Worked Mutations in a Minibinder for a TfoX C-Terminal Domain

The target is a TfoX C-terminal domain-containing protein from Saccharospirillum, and the chain shown may be only one domain of it. TfoX proteins are best known as regulators of natural competence in bacteria.

Target sequence: MLIKKLKGLGPKSAQMLLSIGIRSREDLERIGPVRAYALLQQEQPATTSLNLLYAMVGALENRHWASITHEEKARLLMELESYKELNSVLKDSDPDAQL

The binder is a minibinder of 86 residues, built mostly from helices.

Starting binder sequence: MSKREKALKLLKKLVRKLLKIMGRPVPEEIEEFEEIAREIERMRPSEEIREAVRELRRAKREAVAGWRYPPPFRRLFRVLRRVLRR

All structures here are computed models, and whether a mutation helps, hurts or does nothing for binding is likewise a computed judgment, not a laboratory result.

The site on the target is mostly helical and mixes three kinds of surface. There are nonpolar patches, with Ile31, Pro33, Leu60, Met78, Leu86, Val89 and Leu90 among them. There are acidic residues, such as Glu29, Glu79, Glu85 and Asp92, and basic ones, such as Arg25, Arg30, Arg35 and Arg75. In the starting model, the binder's helix 1 lays Val15, Leu18 and Leu19 against the target's Leu86 and its neighbors. Helix 4 adds Phe73, Phe77 and Arg81, the last in a salt bridge with the target's Glu85. Between them, the binder's loop residues Met22, Arg24 and Trp67 reach other parts of the site. One feature looks awkward: the binder's Lys20 sits near the target's Arg35, and both are positively charged.

Each variant below is compared with the template, meaning the best design up to that point.

1. Near the end of the binder's helix 4, Leu84 lightly touches the target's Val89 and Ser93, while Arg85 grazes Asp92. Is the Leu84Gln, Arg85Lys variant predicted to strengthen or weaken binding to the target? Predicted to weaken it, so the template stays. The model no longer settles on a trustworthy arrangement, which leaves no new contacts to read. Putting a polar glutamine where a nonpolar leucine met Val89 may be part of the cost, but the two mutations came together and can't be separated.

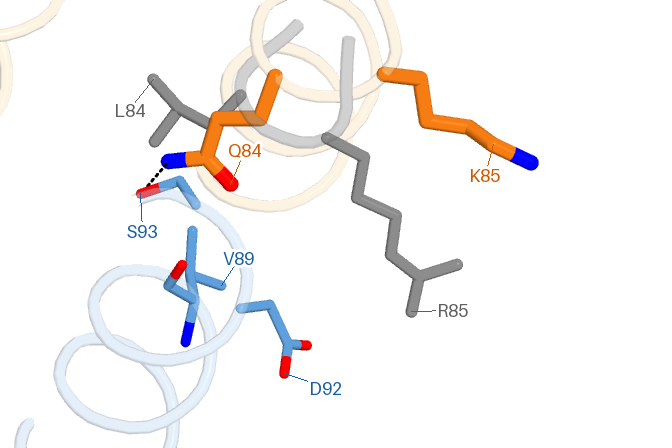
Close-up of Leu84Gln and Arg85Lys, with the old side chains in gray, the new ones in orange and the target's Val89, Asp92 and Ser93 in blue. Dashes in these pictures mark polar contacts in a single prediction; a bond that most other predictions lack is treated as absent in the text.

2. Arg24 lies in the loop after helix 1 and rests against the target's Pro33 and Leu60. Consider the claim that Arg24Tyr would impair recognition of the target. True? Not true; recognition is predicted to hold steady, and the template is kept. In the model, Tyr24 leans on the target's Glu29 instead of Pro33 and Leu60, and the binder's Lys20 now rests against Arg35. One set of contacts seems to have been traded for another of similar worth.

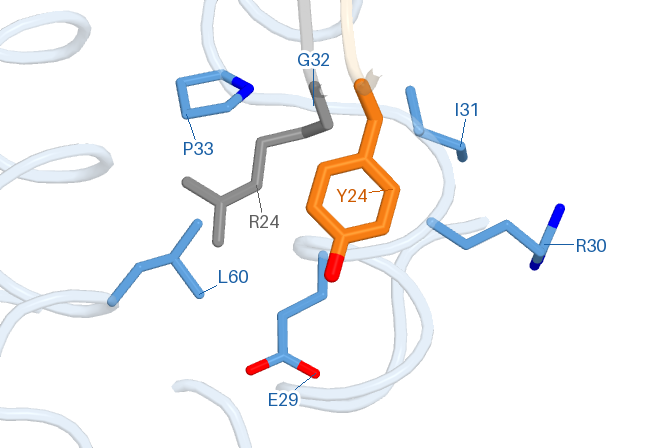
Close-up of Arg24Tyr, with the target's Glu29, Arg30, Ile31, Gly32, Pro33 and Leu60.

3. Gly66 sits in the loop before helix 4, where it just brushes the target's Arg75. Is this binder improved by Gly66Ile? It appears not; binding is predicted to worsen, and the template stands. No dependable interface comes out of the model. Glycine has no side chain, so a likely reason is that isoleucine's bulk does not fit where the binder's loop runs close to the target.

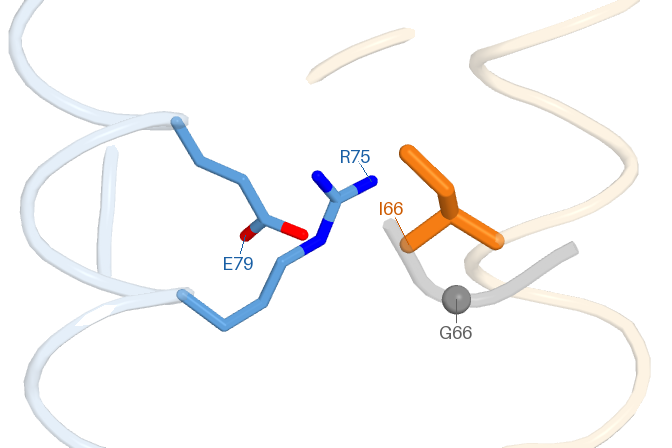
Close-up of Gly66Ile, with the target's Arg75 and Glu79.

4. Lys12 on helix 1 packs against the target's Leu90, and Leu80 on helix 4 lightly touches Leu86 and Val89. What happens to binding if we go with Lys12Arg and Leu80Glu? It is predicted to get weaker, and the template is unchanged. Again the modelled interface can't be relied on. Lys12Arg keeps the positive charge, whereas Leu80Glu sets a negative charge beside nonpolar residues, so the second looks the more suspect. That is only an inference, since neither was tried alone.

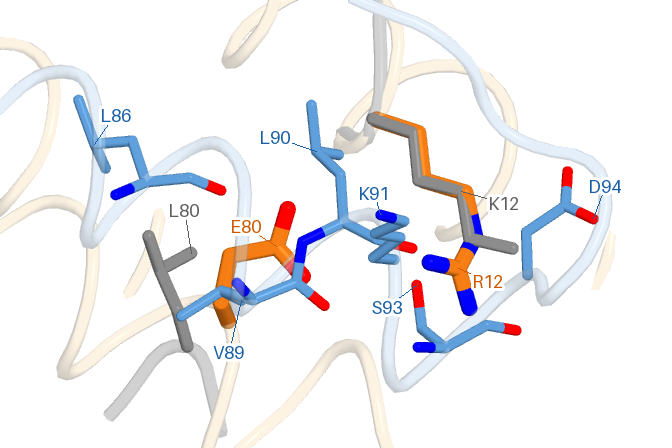
Close-up of Lys12Arg and Leu80Glu, with the variant laid onto the earlier design's pose and the target's Leu86, Val89, Leu90, Lys91, Ser93 and Asp94 drawn.

5. Arg68, in the loop before helix 4, has no lasting contact with the target, and Leu76 on helix 4 only skims Leu86. What's the predicted binding outcome of Arg68Gln with Leu76Ile? A reduction, so the template remains. The variant yields no interface firm enough to interpret. Such slight starting contacts don't explain the loss, and the pair leaves open which mutation is responsible.

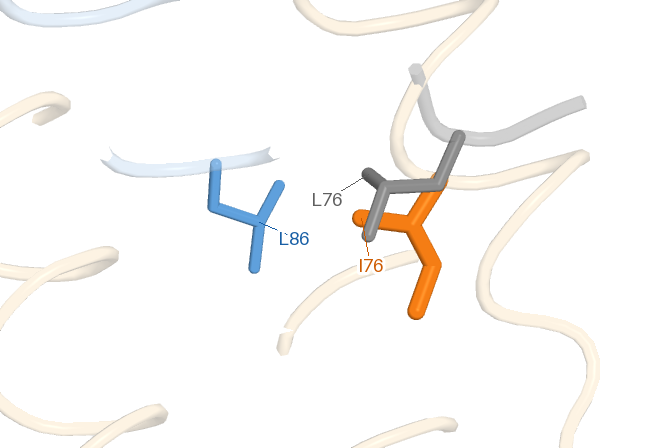
Close-up of Leu76Ile, with the target's Leu86.

6. Leu19 on helix 1 packs against the target's Tyr83 and Leu86. Is the Leu19Gln variant predicted to strengthen or weaken binding to the target? Predicted to strengthen it, and this variant becomes the template. Gln19 still packs on Tyr83 and Leu86, and its side chain also hydrogen-bonds to the backbone of Tyr83 and to Asn87. Elsewhere, the binder's Arg24 gains a hydrogen bond to the backbone of Glu29, and its Arg81 gains one to Ser88. The likely reason is that a polar side chain can satisfy polar groups here that leucine could not.

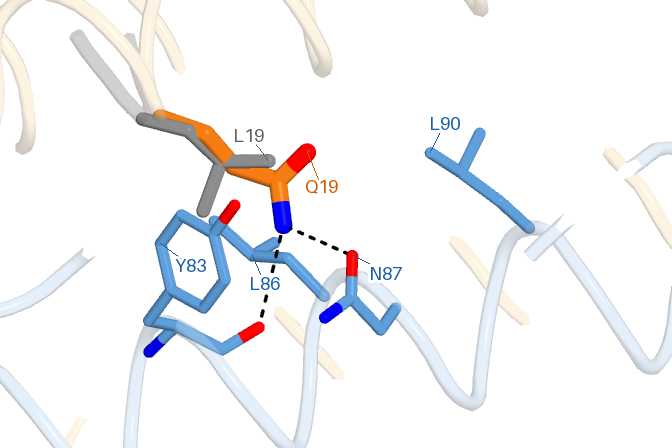
Close-up of Leu19Gln, with the target's Tyr83, Leu86, Asn87 and Leu90.

7. In the new template, the backbone of Gly66 hydrogen-bonds to the target's Arg75. Consider the claim that Gly66Ser would impair recognition of the target. True? True, recognition is predicted to be impaired, and the template holds. The model offers no reliable set of contacts. Serine is small, so even a modest side chain seems unwelcome at this position, in keeping with the isoleucine result.

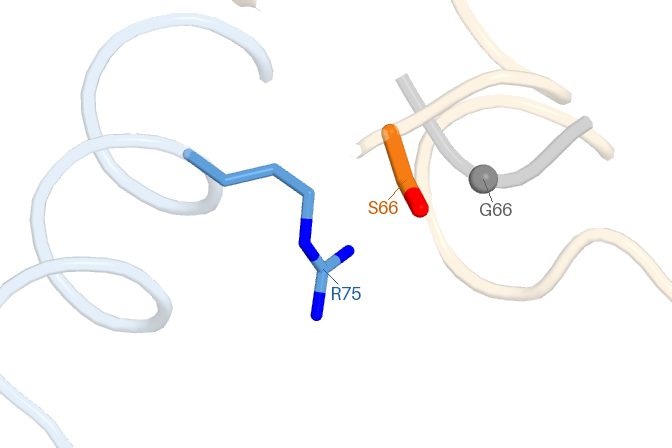
Close-up of Gly66Ser, with the target's Arg75.

8. Leu84 on helix 4 now packs against the target's Ser93. Is this binder improved by Leu84Tyr? It appears not; binding is predicted to worsen, and the template is retained. The interface is not modelled with enough certainty to list contacts. Tyrosine is larger than leucine and carries a hydroxyl group, and either difference might matter, but the contacts don't say which.

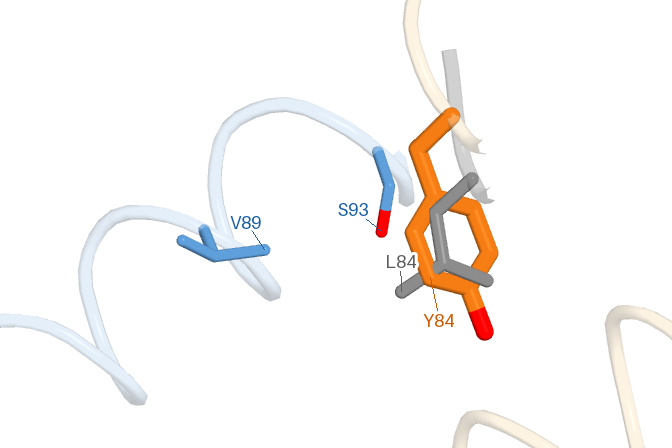
Close-up of Leu84Tyr, with the target's Val89 and Ser93.

9. Arg81 on helix 4 forms salt bridges with the target's Glu85 and Asp92, hydrogen-bonds to Ser88 and packs on Val89. What happens to binding if we go with Arg81Leu? It is predicted to become much weaker, and the template stays in place. No believable interface survives in the model. Leucine might still suit Val89, but it has no charge to offer two acidic residues, which probably accounts for much of the loss.

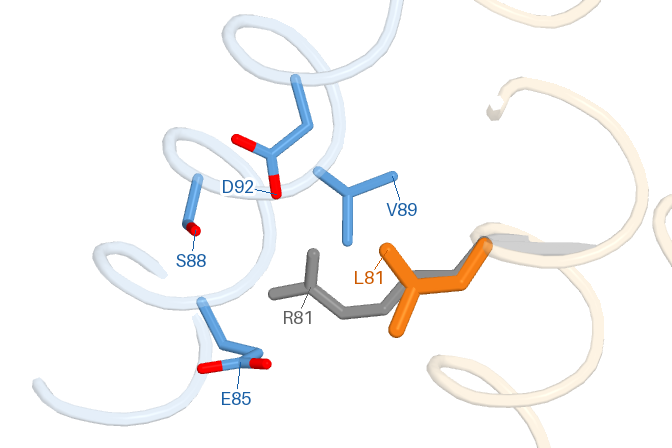
Close-up of Arg81Leu, with the variant laid onto the earlier design's pose and the target's Glu85, Ser88, Val89 and Asp92 drawn.

10. Arg24 now packs on the target's Glu29, and its side chain hydrogen-bonds to that residue's backbone. What's the predicted binding outcome of Arg24His? No meaningful shift, so the template does not change. His24 still packs on Glu29, but the hydrogen bond is gone. That bond therefore seems to contribute little to the prediction.

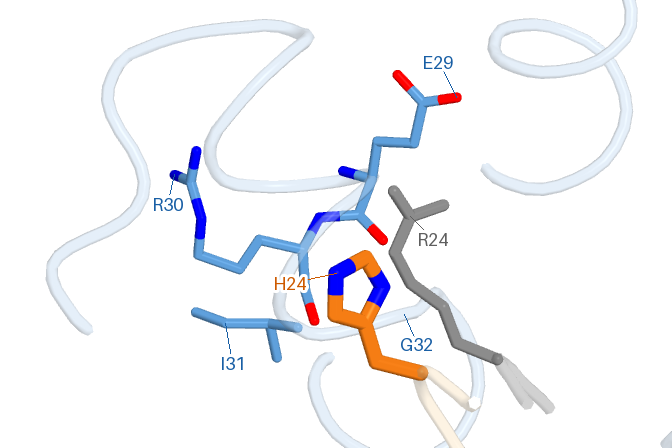
Close-up of Arg24His, with the target's Glu29, Arg30, Ile31 and Gly32.

11. Met22, in the loop after helix 1, packs on the target's Ser82 and Leu86. Is the Met22Arg variant predicted to strengthen or weaken binding to the target? Predicted to weaken it greatly, and the template is kept. The model gives no interface worth reading in detail. Methionine is nonpolar and arginine is charged, so the probable trouble is a charge placed where the binder had a nonpolar contact.

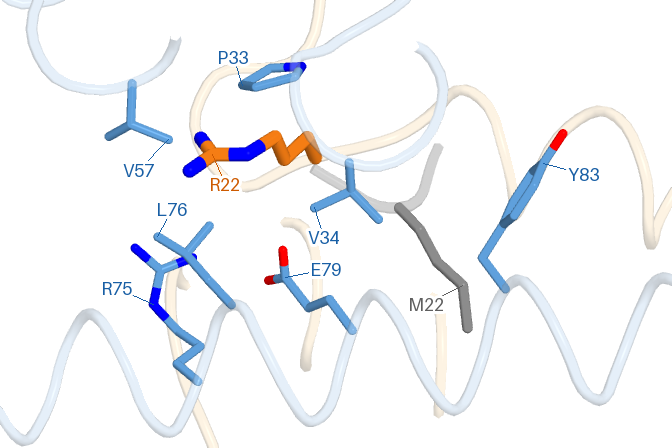
Close-up of Met22Arg, with the target's Pro33, Val34, Val57, Arg75, Leu76, Glu79 and Tyr83.

12. Lys20 on helix 1 packs on the target's Arg35 despite their like charges, and Arg24 packs on Glu29 and hydrogen-bonds to its backbone. Consider the claim that Lys20Leu and Arg24Tyr, made together, would impair recognition of the target. True? Not true; recognition is predicted to improve, and the double variant becomes the template. Leu20 now packs on Ile31. Tyr24 packs on Glu29, Pro33 and Leu60, and its side chain hydrogen-bonds to the backbone of Leu60. The backbone of the binder's Gly23 gains a hydrogen bond to Glu79, while Trp67 loses its own. Removing the like charge near Arg35 plausibly helps. Arg24Tyr alone was neutral on the starting template, but Lys20Leu has not been tested alone, so the credit stays shared.

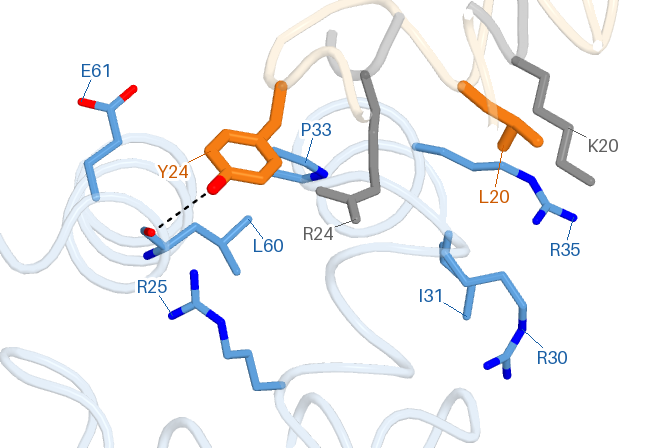
Close-up of Arg24Tyr and Lys20Leu, with the target's Arg25, Arg30, Ile31, Pro33, Arg35, Leu60 and Glu61.

13. Leu84 grazes the target's Val89, Leu90 and Ser93 in this template. Is this binder improved by Leu84Ile? It appears not; binding is predicted to worsen by a wide margin, and the template stands. Ile84 packs on Ser93, and contact with the target's Met78 passes from the binder's Pro70 to its Pro71. These small shifts don't explain so large a drop. Isoleucine is as nonpolar as leucine and the same size, so polarity and bulk can't be the whole story at this position.

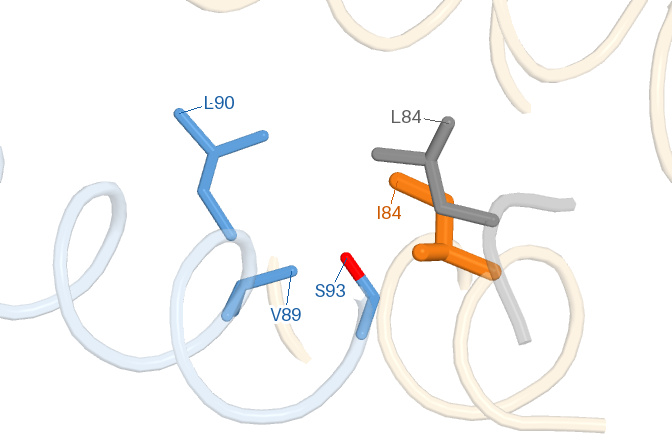
Close-up of Leu84Ile, with the target's Val89, Leu90 and Ser93.

14. Leu20 packs on the target's Ile31, and Pro70, in the loop before helix 4, packs on Met78. What happens to binding if we go with Leu20Lys and Pro70Arg? It is predicted to get far weaker, and the template is not replaced. Lys20 merely grazes Arg30 and Ile31, Arg70 keeps the contact with Met78, and Tyr24 loses its hydrogen bond to the backbone of Leu60. A lysine back among the target's arginines is a likely part of the problem, though Pro70Arg may share the blame.

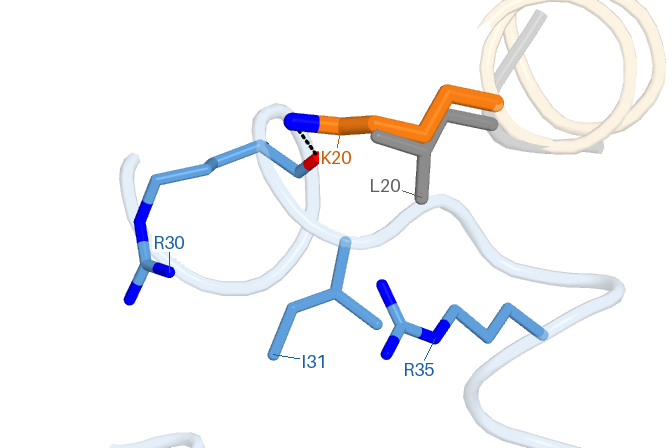
Close-up of Leu20Lys, with the target's Arg30, Ile31 and Arg35.

15. Ala63 on helix 3 makes only faint contact with the target's Glu79. What's the predicted binding outcome of Ala63Ile? An improvement, and a large one, so this variant becomes the template. Ile63 packs properly on Glu79, and the binder's Met22 picks up contact with Val34 while giving up Leu86. The likely reason is size: isoleucine reaches a surface that alanine is too short to cover.

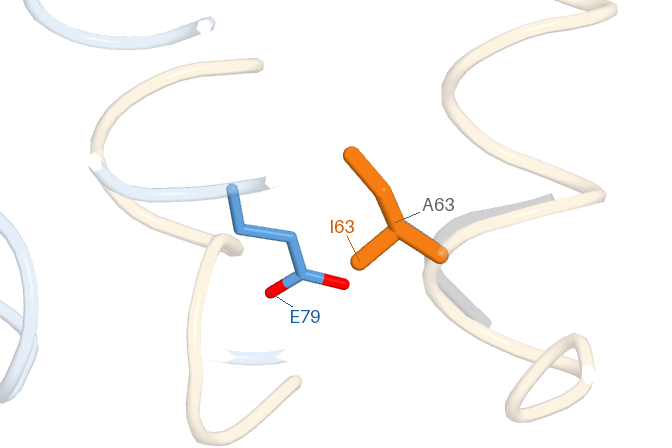
Close-up of Ala63Ile, with the target's Glu79.

16. The backbone of Gly66 hydrogen-bonds to the target's Arg75, and Phe77 on helix 4 packs on Ser82, Glu85 and Leu86. Is the Gly66Glu, Phe77His variant predicted to strengthen or weaken binding to the target? Predicted to weaken it severely, and the template remains. The modelled interface is too uncertain to describe. Glutamate adds a side chain where glycine has none, and histidine is a smaller, more polar ring than phenylalanine. Either could do harm, and the pair doesn't show how much each contributes.

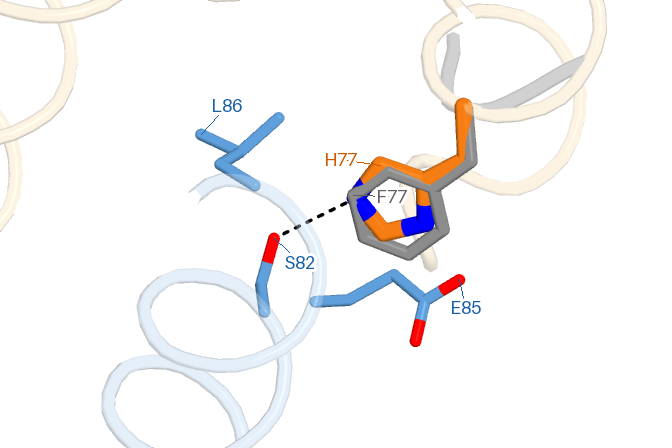
Close-up of Phe77His, with the target's Ser82, Glu85 and Leu86.

17. Val26, in the loop after helix 1, packs on the target's Glu29, while Lys60 on helix 3 has no steady contact with the target. Consider the claim that Val26Ala with Lys60Met would impair recognition of the target. True? Not true; recognition is predicted to stay level, and the template carries on. Ala26 only skims Glu29, as expected of a smaller side chain, and Met60 is no more engaged than Lys60 was. The contact at position 26 therefore seems to matter little, unless Met60 hides a small loss.

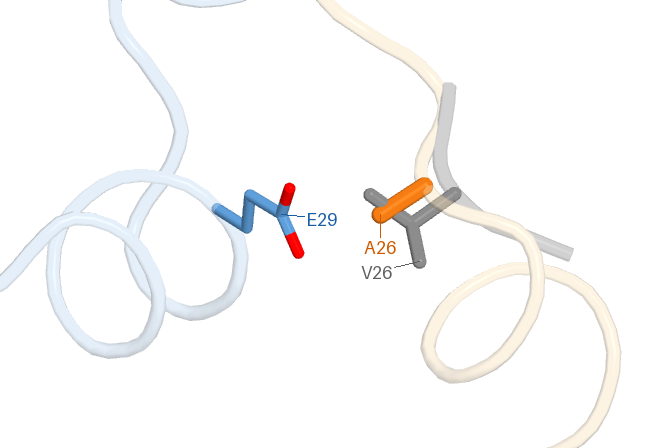
Close-up of Val26Ala, with the target's Glu29.

18. Gln19 packs on the target's Tyr83 and Leu86 and hydrogen-bonds to the backbone of Tyr83 and to Asn87. Is this binder improved by Gln19Leu? It appears not; binding is predicted to worsen sharply, and the template holds. Leu19 keeps the packing but loses both hydrogen bonds. Contacts also disappear elsewhere: Leu20 with Ile31, Met22 with Val34, and the backbone of Gly23 with Glu79. This mirrors the earlier gain from Leu19Gln and supports the same inference, that a polar side chain is needed here.

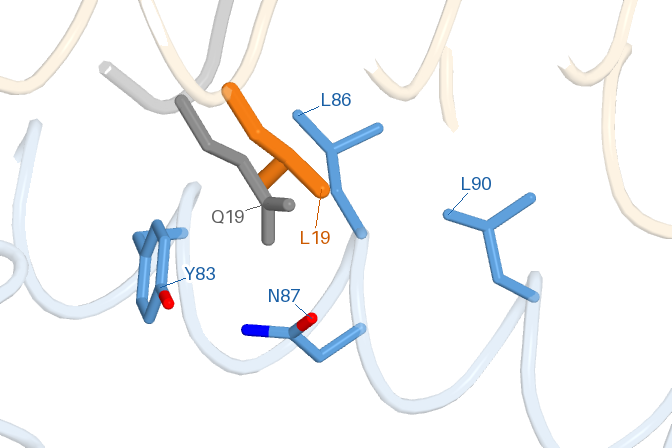
Close-up of Gln19Leu, with the target's Tyr83, Leu86, Asn87 and Leu90.

19. Tyr24 packs on the target's Glu29, Pro33, Leu60 and Glu61, and hydrogen-bonds to Arg25 and to the backbone of Leu60. Arg81 has its salt bridges with Glu85 and Asp92, its hydrogen bond to Ser88 and its packing on Val89. What happens to binding if we go with Tyr24Trp and Arg81Gln? It is predicted to fall steeply, and the template is unchanged. Trp24 keeps the packing but not the hydrogen bonds, and Gln81 keeps only Val89. The binder's Arg68 gains a salt bridge with Glu71, while Val26 lets go of Glu29. Loss of the charge at position 81 is a likely contributor, as with Arg81Leu, but the share due to Trp24 is unknown.

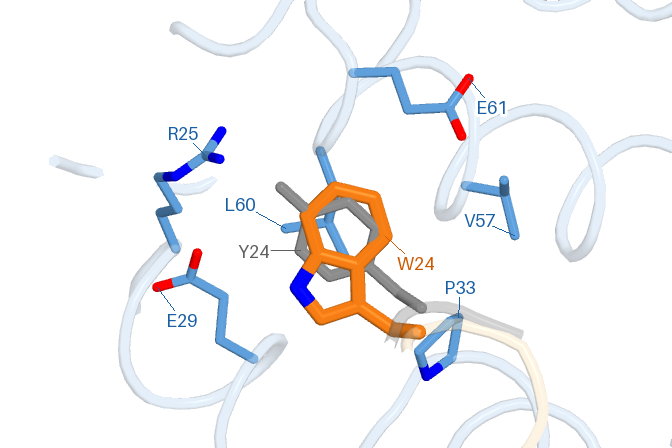
Close-up of Tyr24Trp, with the target's Arg25, Glu29, Pro33, Val57, Leu60 and Glu61.

The best design overall is therefore the template formed at Ala63Ile. It differs from the starting binder by Leu19Gln, Lys20Leu, Arg24Tyr and Ala63Ile, and it is predicted to bind far better than that starting point.

Final binder sequence: MSKREKALKLLKKLVRKLQLIMGYPVPEEIEEFEEIAREIERMRPSEEIREAVRELRRAKREIVAGWRYPPPFRRLFRVLRRVLRR

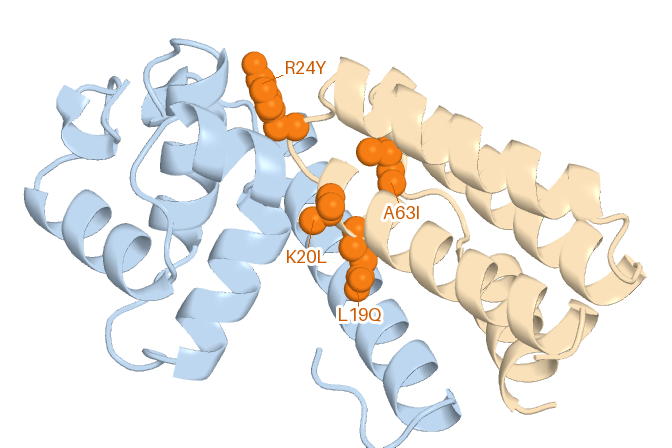
The whole final complex, with the target in pale blue, the binder in pale orange and the side chains that differ from the start shown as orange spheres.

What does this target want from a binder? The predictions favor a helix 1 that is not uniformly oily. Position 19 should carry a side chain that can both pack on the target's Tyr83 and Leu86 and hydrogen-bond beside them; glutamine does this, and leucine fell short in both directions of the swap. Position 20 appears to prefer a nonpolar residue facing Ile31 over a lysine near Arg30 and Arg35, although both tests there came with a second mutation. Position 22 favors nonpolar methionine over arginine.

On helix 4, position 81 calls for a positive charge to meet Glu85 and Asp92. Losing it went with a large predicted drop both times, once alone and once in a pair. Phenylalanine at 77 and leucine at 80 look worth keeping, on the weaker evidence of paired mutations. Leucine at 84 outdid glutamine, tyrosine and isoleucine, for reasons the contacts don't reveal. On helix 3, position 63 rewards a larger nonpolar side chain that can cover part of Glu79.

In the loops, position 66 is best left as glycine, since every replacement tried there went with weaker predicted binding, though glutamate was tested only in a pair. Position 24 is more forgiving: arginine, histidine and tyrosine scarcely differed when swapped singly, and tyrosine belongs to the best design. Position 26 also seems tolerant. What the predictions advise against is adding side chains at glycine 66, placing positive charge near the target's arginines, and giving up the charge that answers its acidic residues.